The target was a 3-hydroxyacyl-ACP dehydratase FabZ family protein from Streptococcus.

Target sequence: MDKISMIDNIIYLDTHRIITERRLTMSEDVFGDHFPLFPVLPGVLLLEMISQSLTLFLASFQFPNFFELNFEKVKFQNYARPGDCLKAEIVLKKETIKEYTFSADIKTDTKSIAKIKKIKIIKKGY

Starting nanobody sequence: EVQLVESGGGLVQPGGSLRLSCAASGVIRNVLVMGWFRQAPGKGREFVATHLNYGNSDRTNYADSVKGRFTISRDNAGNSVYLQMNSLRAEDTAVYYCLFATPRGGFPFGYDEYWGQGTQVTVSS

All structures and outcomes here were computed rather than measured, so read every effect on binding as a prediction.

The first step made Y54F+G55I in the nanobody's CDR2. Y54 had hydrogen-bonded to target S5 and rested against I7 and L56, while G55 had only grazed target D8. What the pair did, basically, was reduce predicted binding, and the starting design stayed as the baseline. The variant could not be placed reliably on the target. Phenylalanine lacks the hydroxyl that lets tyrosine hydrogen-bond, and isoleucine adds branched, greasy bulk near an acidic residue, so either mutation could have been responsible.

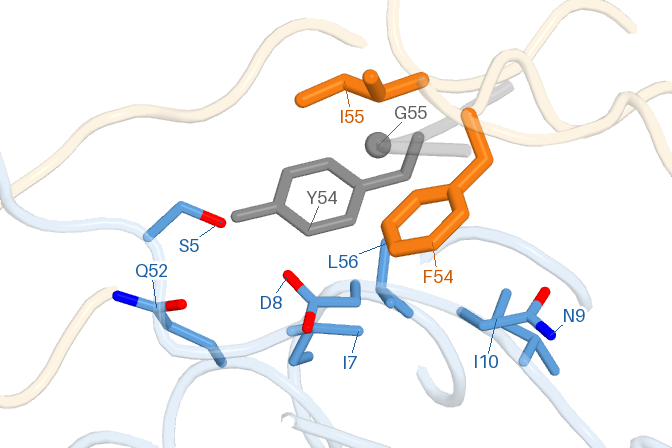
Y54F+G55I, with old side chains in gray, new ones in orange, and target residues including S5, I7, D8 and L56 in blue. The close-ups each come from a single predicted structure, whose polar contacts are dashed; some don't hold up in repeat predictions, and the text doesn't count them.

The next step tried F109Y in CDR3, where the phenylalanine had lain against target T55 and L69. The thing to know about F109Y is that it left the modelled interaction about the same, so it was not kept. The tyrosine leaned on target K3 instead, and binder S57 lost contact with target N9. The more polar ring apparently traded one resting place for another of similar value.

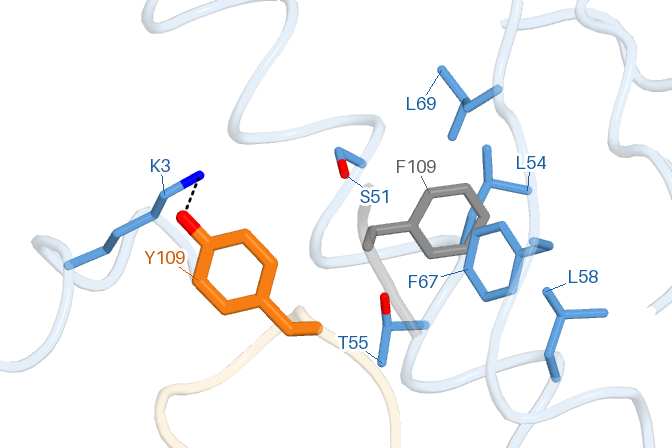
F109Y, shown with target K3, T55, L58 and L69.

L52R+P108A changed both loops. L52 in CDR2 had packed against target I10, while P108 in CDR3 had no consistent partner. The model said the pair weakened the interface greatly, and it was dropped. No dependable bound structure emerged. One plausible cause was the placement of a long, charged arginine against a hydrophobic patch, although the loss of the proline may also have mattered.

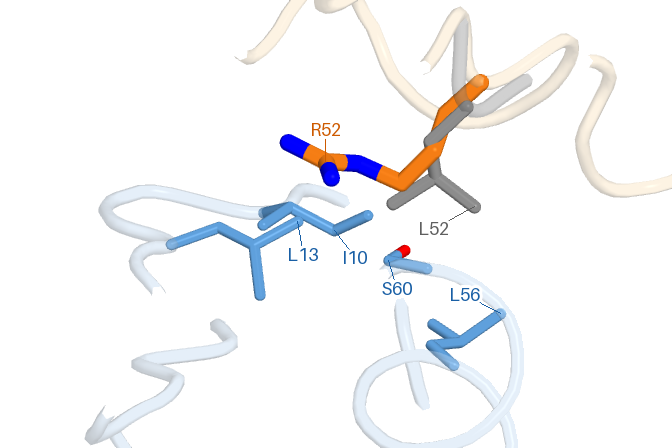
L52R among target I10, L13, L56 and S60, with the variant laid onto the earlier design's pose.

G55K then changed only the CDR2 glycine that sat at the edge of target D8. In essence, it boosted predicted binding, and it became part of the baseline. K55 hydrogen-bonded to target S5 and the backbone of I7, and neighbouring binder Y54 also gained a bond to that backbone. In exchange, binder N56 lost its backbone bond with target D8, and binder S57 left target N9. A long side chain with a hydrogen-bonding tip probably suited this spot because it could reach polar groups that glycine could not.

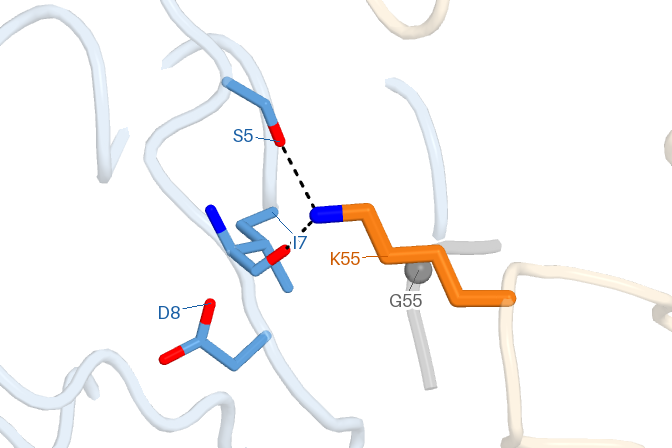
G55K beside target S5, I7 and D8.

On that baseline came T50V+Y111V. T50 in CDR2 had hydrogen-bonded to the backbone of target S60, and Y111 in CDR3 had covered T55, L58 and A59 on a target helix. The point to note is that the pair weakened the computed interaction, so neither was retained. V50 still touched target S60 but had no hydroxyl to bond with, and V111 met target P64 instead of the helix. The lost bond, the lost ring or both could explain the decline.

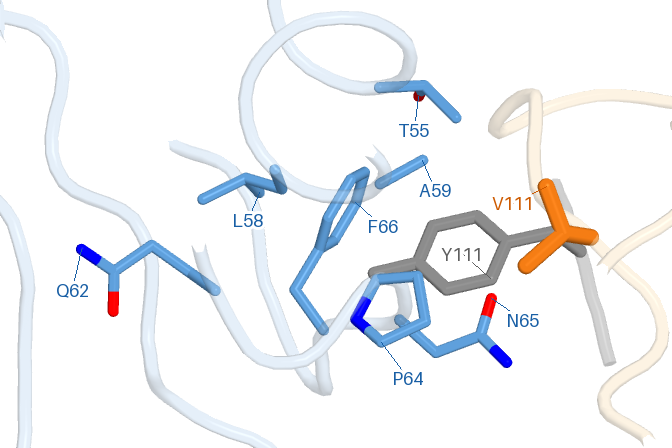
Y111V, shown with target T55, L58, A59 and P64.

T50L+S57N replaced two small hydroxyl-bearing residues in CDR2. T50 had bonded to the target backbone at S60, and S57 had bonded to the backbone of target I10 while also packing against that residue. According to the model, the interface became much weaker, and the baseline stood. The variant had no trustworthy placement from which to read contacts. Bonds to a backbone demand close, accurate spacing, which the larger side chains may have upset, and a leucine side chain cannot form them at all.

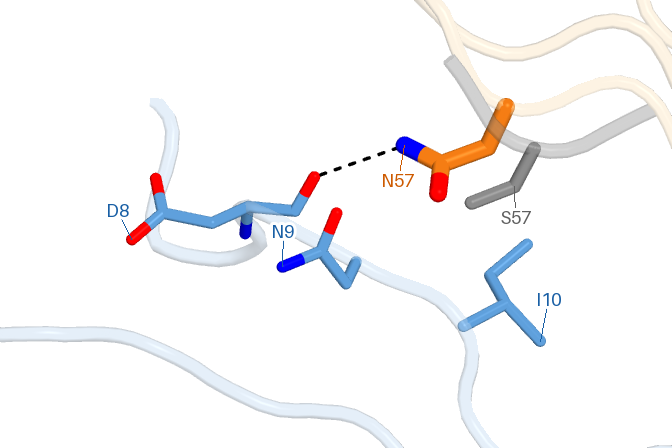
S57N beside target D8, N9 and I10.

P108G+E113N turned to CDR3. P108 had rested on target Q52 and bonded through its backbone to target T55, while E113 had merely brushed target P64. What this pair did was raise predicted binding, and both mutations were carried forward. N113 hydrogen-bonded to target Q62, whereas G108 only skimmed target K3 and E48. Elsewhere, binder G110 gained a backbone bond to target T55, binder F109 reached target F66, and binder L52 reached target L56. Glycine may have let the loop settle differently while the neutral amide supplied a polar contact, but their contributions were not separated.

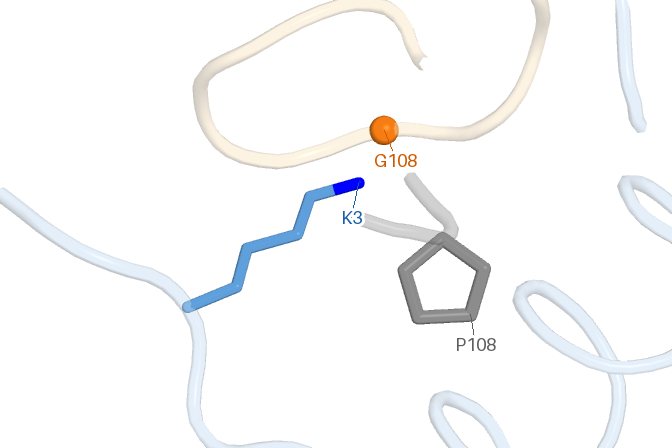
P108G near target K3, with the old binder laid onto the new pose.

R104G+F109M stayed in CDR3. R104 had made glancing contact with target K3 and F66, and F109 had nestled among target L58, F66, L69 and I121. The thing to know here is that the predicted interaction hardly changed, and the pair was not adopted. M109 kept only target L69, G104 had no stable partner, and binder G110 lost its bond to target T55. The thinner contacts did not explain the even result, which suggested that the ring mattered less than its surroundings implied.

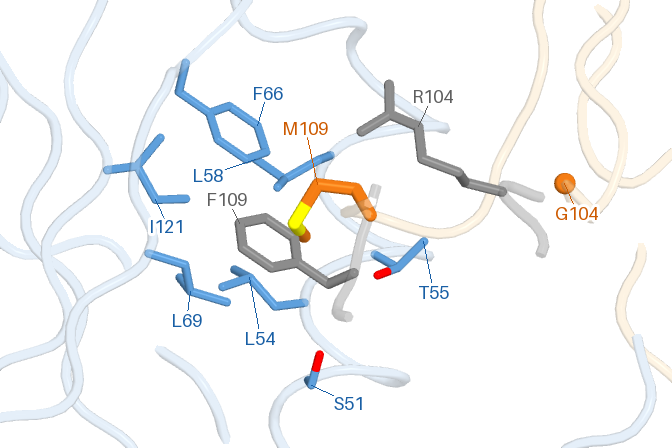
R104G+F109M, shown with target L58, F66, L69 and I121.

K55R+G108L revisited two mutated positions. Binder K55 had bonded to target S5 and the I7 backbone, and binder G108 had lain just within reach of target K3 and E48. The model said the interface was about as strong as before, so the baseline held. R55 preserved the lysine's bonds and added a salt bridge with target D8. L108 packed against target Q52 and L56, but binder F109 came away from target L58, F66 and L69. The gains and losses may have cancelled.

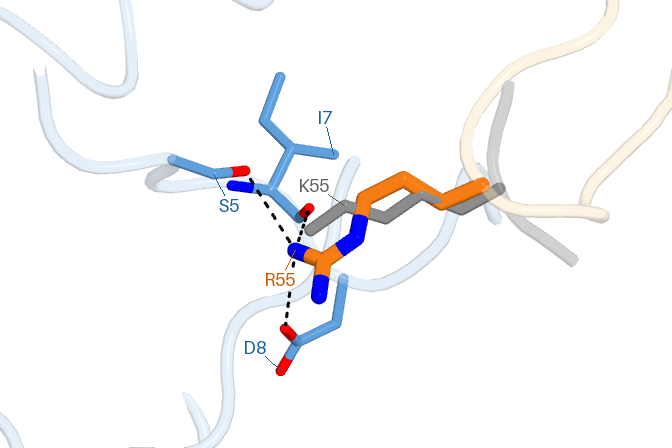
K55R beside target S5, I7 and D8.

Next came L52I+Y111L. Binder L52 had touched target I10, L13 and L56. Binder Y111 had bonded to the backbones of target L58 and F63 and lain against L58, A59 and Q62. The net effect was lower predicted binding, and the pair was set aside. I52 kept target I10 and L56, while L111 touched target T55, A59 and P64 without any hydrogen bond. Framework residues F37 and R45 gained contact with target F63, but binder V33 lost target S60 and binder L99 lost target Q62. Removing the tyrosine was the larger chemical change and seemed the likelier cause.

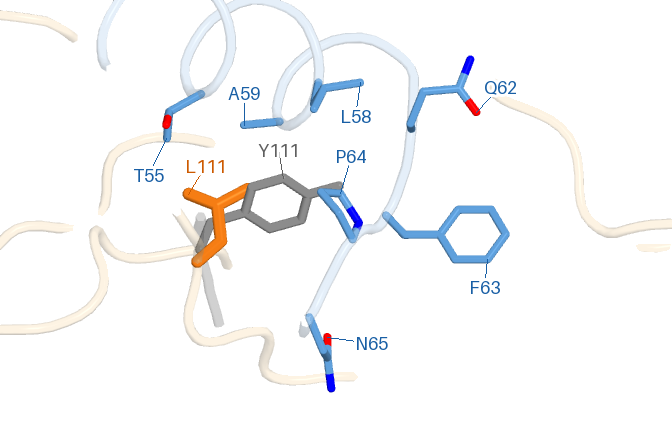
Y111L, shown with target T55, L58, A59, F63 and P64.

L52I+P103L again replaced the binder leucine lying on target I10, L13 and L56, this time along with a CDR3 proline that had no lasting target contact. The thing to know about this combination is that it strengthened the modelled interaction, and it became the baseline. I52 again held target I10 and L56, and L103 just grazed target T55. Binder Y54 lost its packing against target I10, and binder R59 lost its bond to that residue's backbone. These contacts did not account for the gain. Still, isoleucine was evidently acceptable at position 52, which cast more suspicion on Y111L in the previous step.

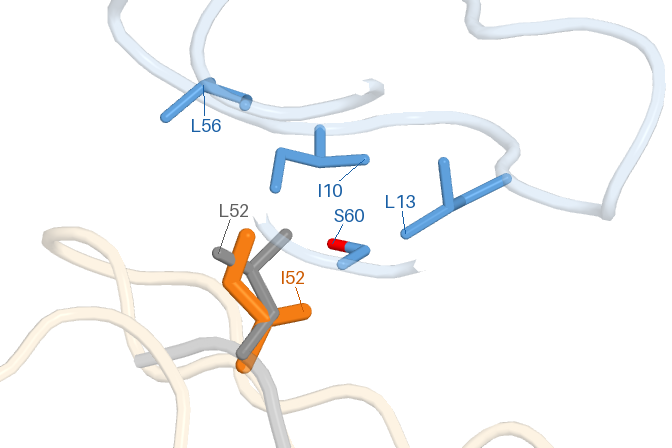
L52I among target I10, L13, L56 and S60.

D58E lengthened an acidic CDR2 residue that had made no regular contact with the target. The model said it left the interface essentially intact, and it was not kept. E58 found no partner either, although binder R59 regained its bond to the backbone of target I10. Keeping the same charge at a position off the contact surface probably changed too little to matter.

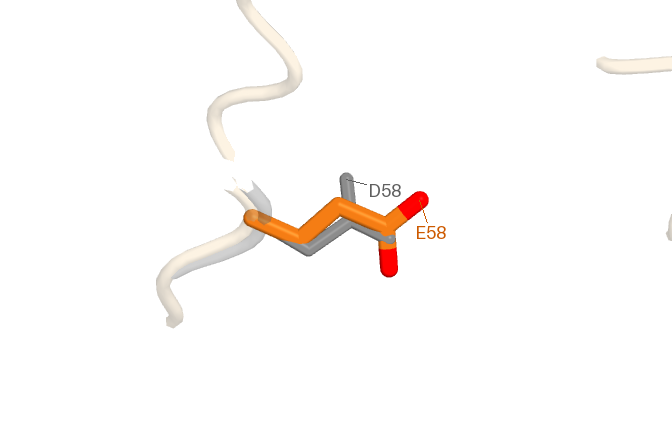
D58E, with no target residue close enough to be drawn.

G108L was then tested alone, replacing a CDR3 glycine whose backbone by now bonded to target T55. What it did, basically, was leave predicted binding as it was, so the glycine stayed. L108 made only faint contact with target T55, binder F109 lost target L54, L58 and L69, and binder R59 recovered its bond to target I10. Glycine thus appeared dispensable, perhaps because this part of the loop could adopt several comparable arrangements.

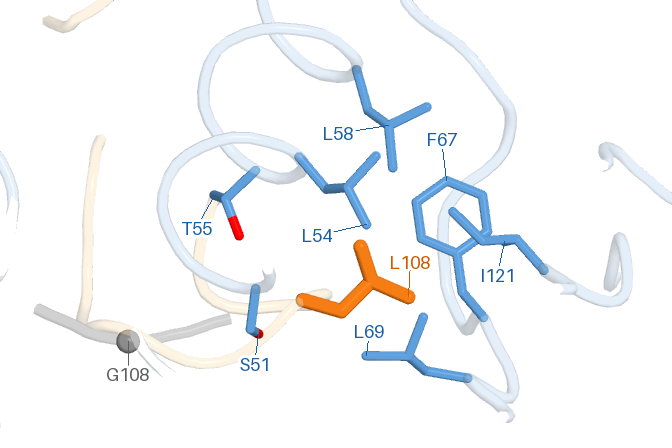
G108L with target L54, T55, L58 and L69, with the old binder laid onto the new pose.

Y54N+Y111L removed a tyrosine from each of the two loops. Y54 had bonded to target S5 and the I7 backbone and packed against I7 and L56. Y111 had covered target T55, L58 and A59 and bonded to the L58 backbone. The main point is that the computed interaction weakened sharply, and the pair was discarded. N54 retained only target L56, and L111 only target T55. Binder K55 also lost its bond to target S5, and new CDR3 backbone bonds to target K3 did not compensate. Each tyrosine had combined a broad ring with a far-reaching hydroxyl, which the shorter replacements probably could not imitate.

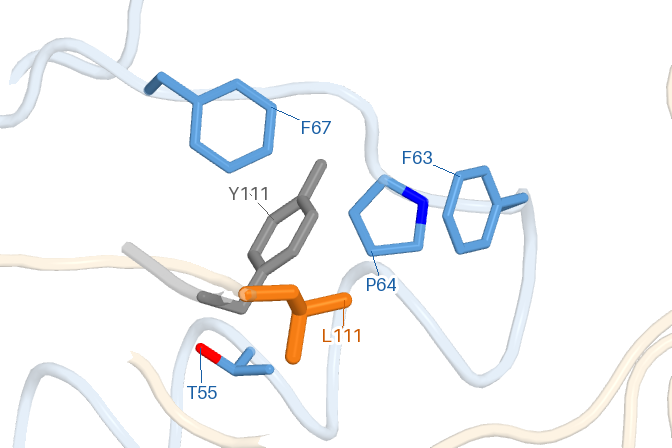
Y111L with target T55, F63, P64 and F67, with the old binder laid onto the new pose.

S57D+Y111F altered two binder residues whose hydroxyls had bonded to the target backbone, S57 at I10 and Y111 at L58. The model said the pair weakened the interface, and the baseline was unchanged. D57 still touched target I10, and F111 spread across target T55, L58, A59, Q62 and F66, but neither made a hydrogen bond. Even a new salt bridge from binder K55 to target D8 did not offset the loss. Neither new side chain normally donates a hydrogen bond, so a donor was probably valuable at one or both positions.

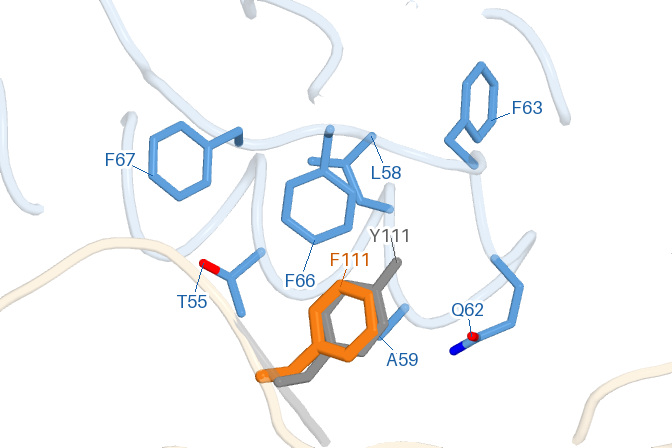
Y111F, shown with target T55, L58, A59, Q62 and F66.

F107Y+N113L followed in CDR3, where F107 had leaned on target Q52 and T55 and N113 had bonded to target Q62. What these mutations did was reduce predicted binding, so they were dropped. Y107 lay against target E48 instead, and L113 against target F63. The cost may have come from drawing the ring off its earlier site, from exchanging a hydrogen bond for a greasy contact, or from both.

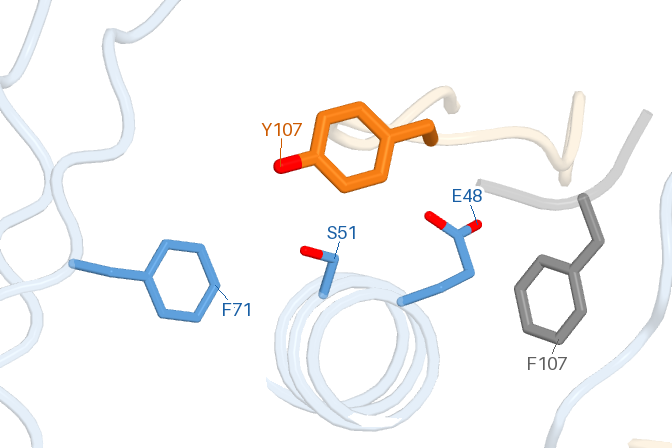
F107Y with target E48, S51 and F71, with the old binder laid onto the new pose.

G108L+F109R changed adjacent CDR3 residues. G108 had bonded through its backbone to target T55, and F109 had sat in a hydrophobic cluster of target L54, L58, L69 and I121. The thing to know is that the pair left the predicted interaction roughly level, and the baseline remained. L108 packed against target I7, Q52 and L56, while R109 only brushed the acidic target residues D2 and E48. Binder G110 lost its bond to target T55, and binder R59 gained contacts with target I10 and I11. The loop apparently kept the new charge out of the cluster and made up the packing elsewhere.

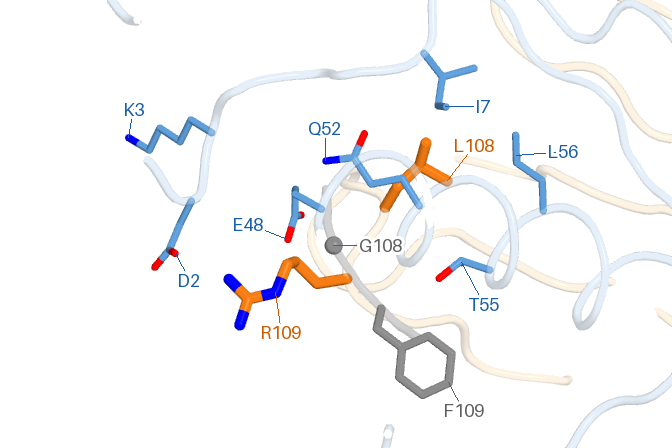
G108L+F109R, shown with target D2, I7, E48, Q52 and L56.

The best design overall carried L52I+G55K+P103L+P108G+E113N. It was predicted to bind far better than the starting nanobody, with moderate confidence in its modelled interface.

Final nanobody sequence: EVQLVESGGGLVQPGGSLRLSCAASGVIRNVLVMGWFRQAPGKGREFVATHINYKNSDRTNYADSVKGRFTISRDNAGNSVYLQMNSLRAEDTAVYYCLFATLRGGFGFGYDNYWGQGTQVTVSS

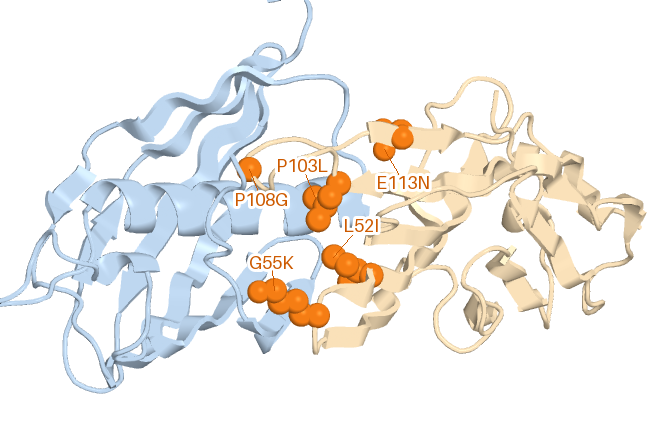
The whole final complex, with the target in pale blue, the binder in pale orange, and side chains that differ from the start as orange spheres.

The predictions favored a binder that combined hydrophobic packing with hydrogen bonds to the target's backbone. In CDR2, that meant tyrosine at 54 and a long, basic donor at 55, both facing target S5 and I7. G55K was the only mutation to improve predicted binding on its own, and arginine appeared to serve similarly. Binder position 52 suited leucine or isoleucine against target I10 and L56, while small hydroxyl residues at binder positions 50 and 57 reached the backbone of target S60 and I10. Unmutated binder L32, V33, F37 and F47 added packing along target L56 to Q62.

In CDR3, the predictions favored tyrosine at 111, lying on the target helix and bonding to the backbone of target L58. Every variant that replaced it fared worse, although each also carried a second mutation. Phenylalanine at 107 against target Q52 and T55, asparagine at 113 beside target Q62, and leucine at 103 were likewise supported only by paired changes. Binder positions 108 and 109 were permissive, despite how well packed F109 looked. The changes to avoid, as far as these paired predictions could show, were a charge at binder position 52, the loss of either tyrosine at 54 or 111, and side chains unable to keep the hydrogen bonds at 50, 57 and 113.